User: The target is a stress responsive protein from Bacteroidota, possibly just one domain of it.

Target sequence: MIKHIVMMRLVELDIREKESQRRLIKEKLEALQGVVPSLISMEVGLNTSDRDVAFDLVLVSTFKDEAGLEAYRLHPEHVLVLNFLRSLVKETAVTDYYLD

Starting antibody Fv: VH: EVKLEESGAELVRPGASVTLSCAASGYTFTSHLMHWVKQPPVGGLEWIGTLLPVDNDAAYNQNFKGRATLTADKSSSTAYMELRSLTSEDSAVYYCTRLPIPDELFDDDYARDYWGQGTSVTVSS VL: DIQMTQSPSSLSASLGGKVTITCQSSQDIDYLLGWYQHKPGKGPRLLIHYTDELEPDIPSRFSGSGSGRDYSFSISNLEPEDTATYYCLQADGNVFTFGAGTKLELK

Predicted complex (target, then binder):
């Protein structure tokens, strides 16, 4: 089992637009559950911290193995979500690790 | 260095089938999509289909559904296109290509396009 | 399926000049459009992706613009090596549509 974790920092937006876009991003990413066969689970968390170092949101996803993760990355529905994110995200951080 | 090496020219009869190959090197074969494109002697480029090598899954242009089959052999990093029920309309140059795909980093590090040299298929009686 | 209408079908232009090629889609494609160069005896080459983002090593005299259904591609300071056929490509996940192409010849 692999955990795939991606934290995202959005471009400069006013507070209301940022909140609206974060909810839309959560909806689009979580909708991949059941659509992308290799995606075991997807959870998107919205940041509540006021710290400057905090990212705006995080996805936490699970796959059976590296082949499943690659199939997800290349899946057309995931690619459409990435194209939507392209103009909204200025920075990402990624951690992948194996589960015992 | 990324390379896509296609199989040699084919001369085939109407009604036959042909299988074209595209051997990939210089990158992780299962980390990218593979596309096939038709260049007829007259007219412009036409997308045939897209192969996902990691799962051996494919999507097709409606004009080629039922006649084209895209597959991959992961052990040899080779993509294949079988085209069936050939007519003179299928005489063309066929390319395999690796087109750019968005990456979760959203930077300039996404892959460039790479094209095979093209395979000429001639359908004649 | 998305329809791509590319115009003109051919152009003749002088060295050092400028040309503009257009593509119109049958529906809004939200910047998901690239521009390709194709020379005889060679495979196609991507010049611009996502409407206006130049590929590495592509000279800045190539440019793209557009939104919605209407997209443009321009070459300034034309050089002899620019003689080619140019295509737009709409790429929407796993569905791809080429324009009919524009043949550019230089005097």

Where is the site?

Expert: It is mainly a helical surface from Ala67 to Arg86, plus loop residue Val89 and a strand from Lys90 to Val94. Numbering is sequential along each chain; H: and L: mark the antibody's heavy and light chains, and target residues have no prefix. Every structure and outcome here is computed, not measured.

User: The first step combines H:H32N, H:P102N and H:F106L. H:His32 grazes Leu74, H:Pro102 rests on Val79 and Leu82, and H:Phe106 covers Leu82, Leu85, Arg86 and Val89. What happens?

Expert: The modelled interaction gets much weaker, and no reliable pose emerges. A polar asparagine and a smaller leucine may cover this hydrophobic patch poorly, though no mutation is isolated.

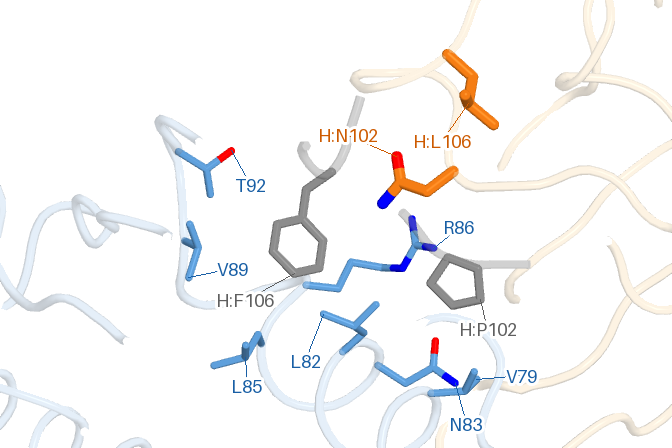
H:F106L and H:P102N overlaid on the earlier pose near Val79, Leu82 and Arg86, with old side chains gray, new ones orange and target residues blue. Dashes in these pictures mark polar contacts in a single prediction; the description keeps to bonds found in a majority of the models.

User: What about H:H32Y, H:E104K and H:F106Y? H:Glu104 hydrogen-bonds to His4 and, through the backbone, to Thr92.

Expert: Again the modelled interaction is far weaker, with no dependable pose. Placing a positive lysine near Arg73 could be to blame, as could either tyrosine.

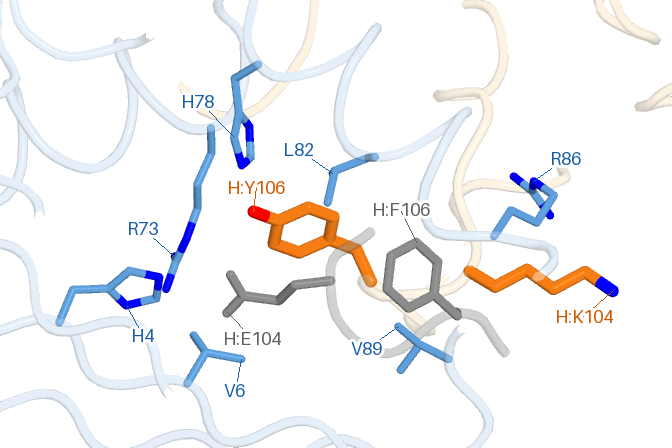
H:F106Y and H:E104K overlaid on the earlier pose near His4, Arg73 and Leu82.

User: And H:T30K alone? H:Thr30 only brushes Glu70 and Leu74.

Expert: It greatly weakens the modelled interaction and leaves the pose uncertain. Such light contacts do not explain the loss.

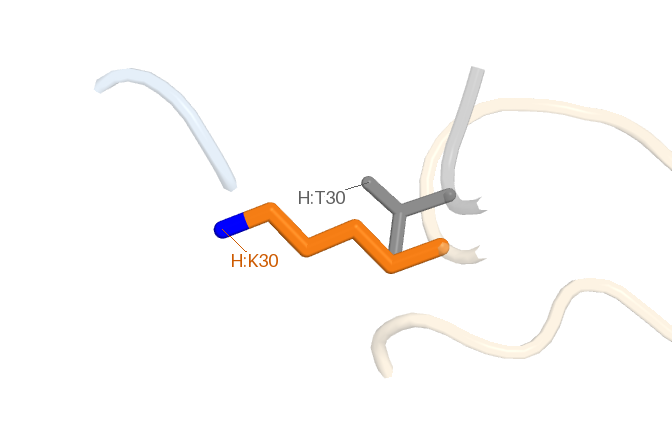
H:T30K overlaid on the earlier pose, with no target residue close enough to draw.

User: L:Phe96 has no lasting contact with the target. What does L:F96Y do?

Expert: The modelled interaction gets stronger, making this the baseline. The tyrosine makes no steady contact either, but H:Glu104 now packs against Leu82, H:Leu105 reaches Val94, and L:Asp30 gains a backbone hydrogen bond to Asn83. H:Phe106 leaves Leu82, Leu85 and Arg86. The added hydroxyl probably acts indirectly, by repositioning loops.

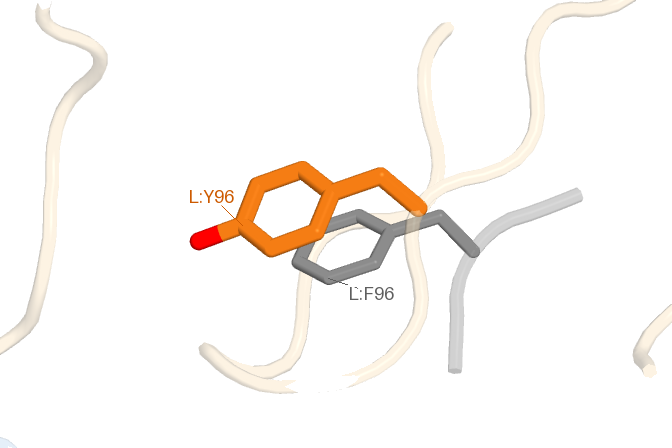
L:F96Y, with no target residue close enough to draw.

User: Next is L:D92Y, where the aspartate skims Pro76 and Val79.

Expert: The modelled interaction weakens, so the baseline stays. The tyrosine does pack against Leu80, so the new contact leaves the decline unexplained.

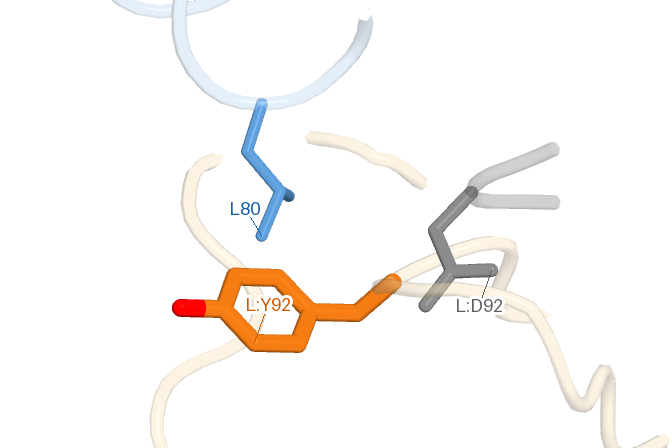
L:D92Y beside Leu80.

User: How about L:D30S, L:Y50F and L:D92G? L:Asp30 and L:Tyr50 both hydrogen-bond to Asn83, and the tyrosine also leans on Arg86.

Expert: The modelled interaction is essentially unchanged, and the baseline holds. Serine keeps the backbone bond to Asn83, phenylalanine still meets Arg86, and glycine has no steady contact. The lost side-chain bonds to Asn83 seem dispensable in this combination.

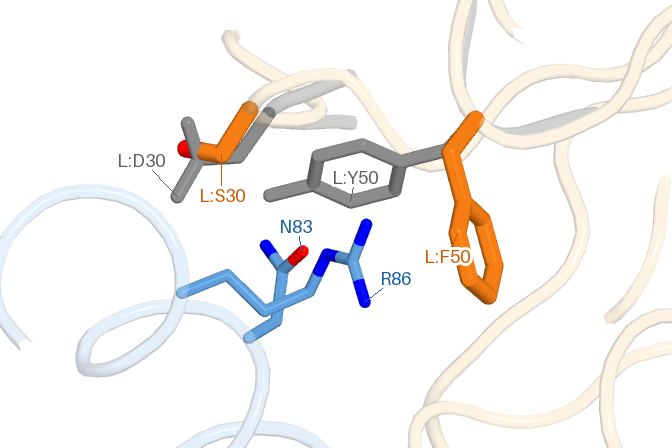
L:Y50F and L:D30S beside Asn83 and Arg86.

User: Now H:L33P, H:L52I and H:D103T. Both leucines touch Leu74, H:Leu52 also meets Ala71, and H:Asp103 forms a salt bridge with Arg73.

Expert: These make the modelled interaction much weaker. Proline and isoleucine still reach Leu74, while threonine packs against Arg73 and H:Glu104 takes over the salt bridge. However, H:Ile101 loses Leu74, H:Pro102 loses Leu82, and H:Glu104 loses His4. Proline might distort the backbone at H:33, but the cause is not isolated.

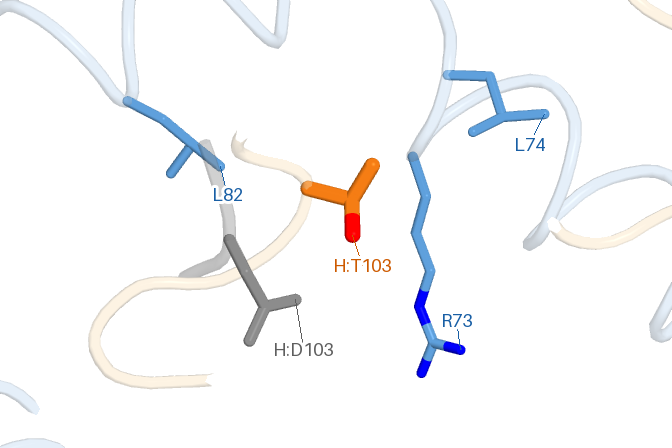
H:D103T among Arg73, Leu74 and Leu82.

User: H:Tyr110 hydrogen-bonds to Arg73. What follows from H:Y110Q?

Expert: A much weaker modelled interaction. Glutamine finds no steady contact, H:Glu104 leaves Leu82, H:Leu105 leaves Val94, and H:Phe106 returns to its starting patch. The tyrosine probably both reaches Arg73 and supports the shape of CDR-H3.

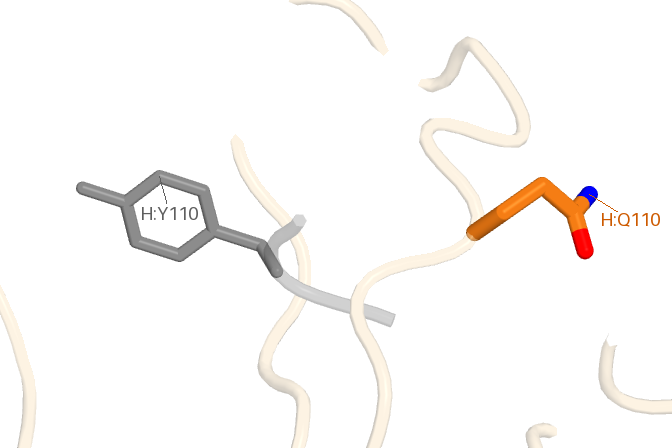
H:Y110Q, with the old binder overlaid on the new pose and no target residue close enough to draw.

User: Consider H:H32F, L:Y50F and L:N94D. The old residues touch Leu74 lightly, Asn83 and Arg86, and Pro76, respectively.

Expert: The modelled interaction weakens sharply, without a trustworthy pose. L:Y50F was tolerated in another combination, which casts suspicion on the ring at H:32 or the new charge by Pro76.

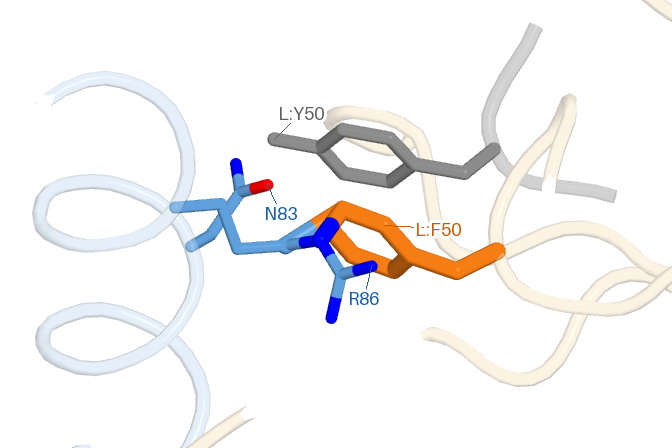
L:Y50F near Asn83 and Arg86.

User: What of L:Y31H, at a tyrosine with no persistent target contact?

Expert: That alone makes the modelled interaction far weaker and the pose unreliable. The contacts offer no explanation; the tyrosine may support neighbouring loops.

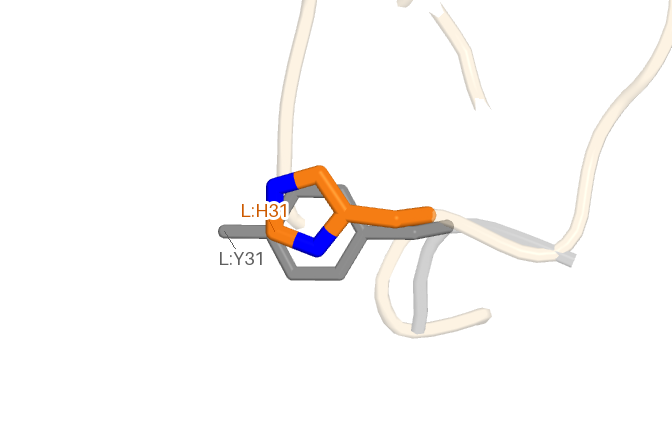
L:Y31H, with no target residue close enough to draw.

User: Then H:I101P, H:P102E and H:L105E? H:Ile101 sits on Leu74 and Val79, H:Pro102 on Val79 and Leu82, and H:Leu105 on Val94.

Expert: The modelled interaction becomes much weaker, and no pose is convincing. Burying glutamates against hydrocarbon side chains is probably costly, and moving the proline may reshape the loop.

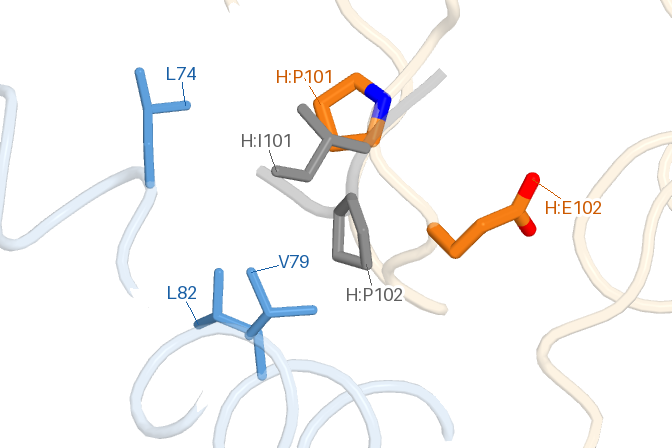
H:I101P and H:P102E overlaid on the earlier pose near Leu74, Val79 and Leu82.

User: Suppose H:T30Q, H:I101L and H:D103I replace the threonine near Glu70, the isoleucine on Leu74 and Val79, and the aspartate paired with Arg73.

Expert: The modelled interaction is far weaker. The pose shifts: glutamine has no steady contact, leucine keeps only Leu74, and H:Ile103 lies against Asn83 and Arg86. H:Pro102 and H:Glu104 both lose Leu82, though H:Leu105 gains it. Losing the polar link to Arg73 may let the loop slide.

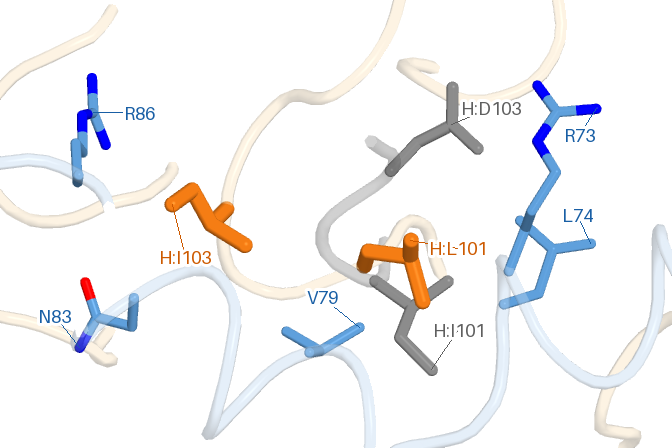
H:D103I and H:I101L near Arg73, Leu74, Asn83 and Arg86, with the old binder overlaid on the new pose.

User: And H:P102K, H:D103N and H:Y110K? The proline contacts Val79 and Leu82; the other two engage Arg73.

Expert: Together they weaken the modelled interaction greatly, leaving no credible pose. Removing an acid and adding two lysines probably suits this arginine-flanked hydrophobic surface badly.

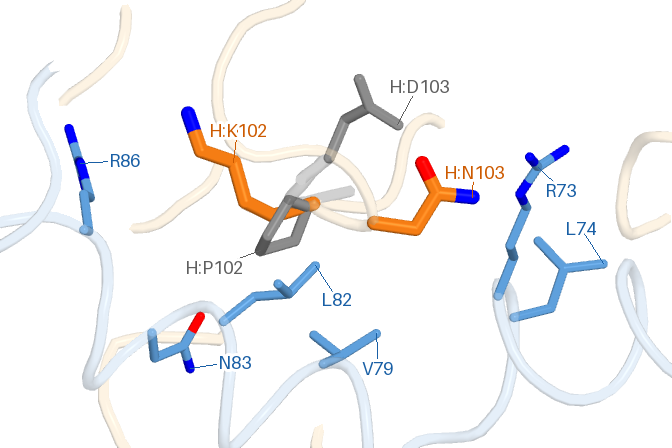
H:P102K and H:D103N near Arg73, Val79 and Leu82.

User: What about H:P102V, H:D103T and L:D92Y? The proline rests on Val79 and Leu82, H:Asp103 pairs with Arg73, and L:Asp92 skims Pro76 and Val79.

Expert: The modelled interaction strengthens, and this becomes the baseline. Valine lightly touches Val79, Leu82 and Arg86, threonine packs against Arg73 and Leu74, and tyrosine meets Leu80. H:Glu104 trades His4, Leu82 and Thr92 for a salt bridge with Arg73, while H:Leu105 gains Leu82 and Leu85. The rearranged loop plausibly matches charge and hydrophobicity better. L:D92Y alone and H:D103T with other partners both fared worse, so context seems to matter.

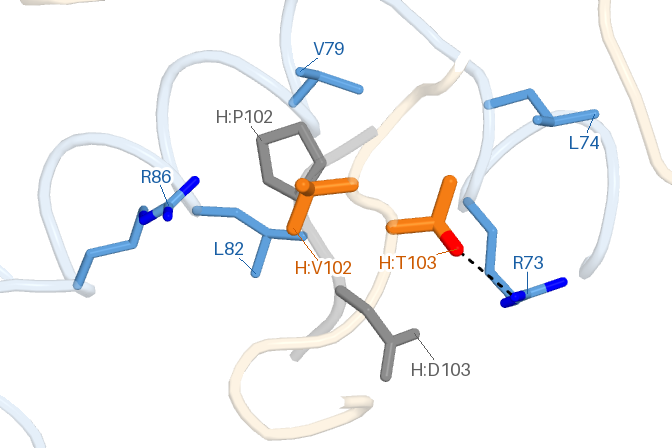
H:D103T and H:P102V among Arg73, Leu74, Val79 and Leu82.

User: Next come H:S31H, H:I101F and L:E53D. The serine brushes Glu70 and Leu74, the isoleucine contacts Leu74 and Val79, and the glutamate forms a salt bridge with Arg86.

Expert: Here the modelled interaction gets much weaker. Histidine packs against Glu70 and aspartate keeps the salt bridge, but phenylalanine makes no steady contact. Its ring may not fit where isoleucine sat.

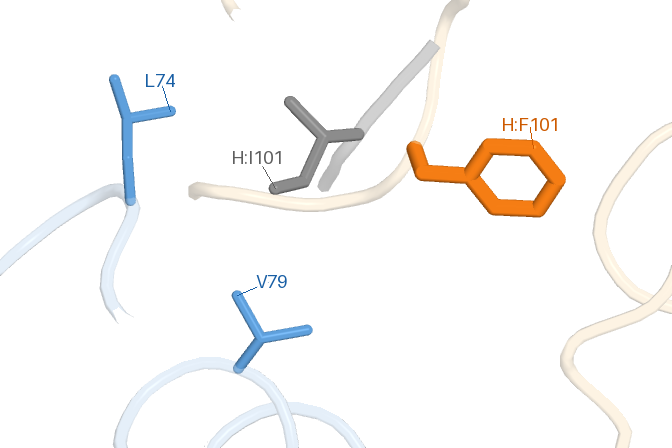
H:I101F near Leu74 and Val79.

User: And H:L33A, H:D55N and L:A91F? H:Leu33 packs against Leu74, H:Asp55 grazes Ala71, and L:Ala91 has no steady contact.

Expert: They give a stronger modelled interaction and a new baseline. Alanine only brushes Leu74, asparagine still grazes Ala71, and phenylalanine stays off the target. H:Val54 gains Glu70, while H:Leu52 loses Ala71, H:Ile101 loses Leu74, and L:Tyr50 loses its bond to Asn83. These contacts do not explain the gain; repacking within the antibody might.

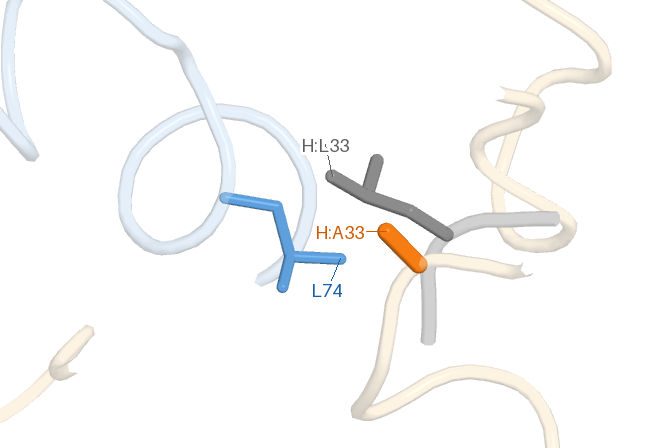
H:L33A beside Leu74.

User: Which design is best overall?

Expert: That last one, carrying H:L33A, H:D55N, H:P102V, H:D103T, L:A91F, L:D92Y and L:F96Y. Its modelled interaction is far stronger than the starting design's, and its interface is confidently predicted.

Final sequences: VH: EVKLEESGAELVRPGASVTLSCAASGYTFTSHAMHWVKQPPVGGLEWIGTLLPVNNDAAYNQNFKGRATLTADKSSSTAYMELRSLTSEDSAVYYCTRLPIVTELFDDDYARDYWGQGTSVTVSS VL: DIQMTQSPSSLSASLGGKVTITCQSSQDIDYLLGWYQHKPGKGPRLLIHYTDELEPDIPSRFSGSGSGRDYSFSISNLEPEDTATYYCLQFYGNVYTFGAGTKLELK

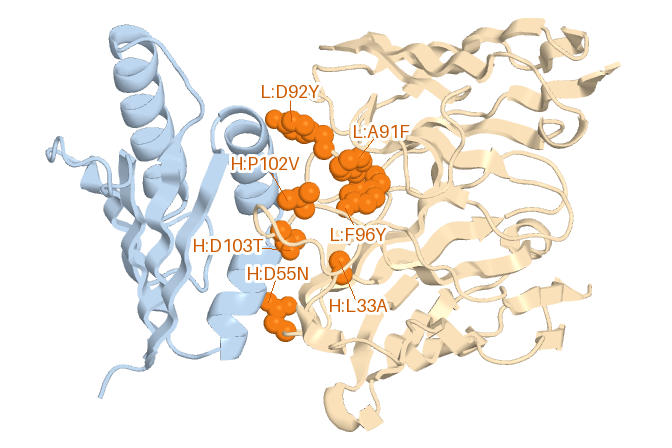
The final complex, with the target pale blue, the binder pale orange and side chains that differ from the start as orange spheres.

User: So what does this target want from a binder?

Expert: The predictions favor a largely hydrophobic CDR-H3: isoleucine at H:101 on Val79, valine at H:102 against Arg86, leucine at H:105 across Leu82, Leu85 and Val89, and phenylalanine at H:106 along Val89 to Thr92. Aliphatic H:Leu52 and H:Val54 cover Leu74 and the Ala67 to Ala71 stretch, while L:Tyr92 meets Leu80 and L:Asn94 meets Pro76.

They also favor an acid for each arginine: H:Glu104 for Arg73, aided by a hydrogen bond from H:Thr103, and L:Glu53 for Arg86, beside a ring at L:50. H:Ser31 hydrogen-bonds to Glu70, and L:Asp30 to Asn83.

Tyrosine is preferred at L:31, L:96 and H:110, even where it does not touch the target. The predictions argue against lysine at H:30 and, less certainly because those mutations came in groups, against replacing H:His32 or H:Ile101, putting lysine in CDR-H3, or setting charges against the hydrophobic patch.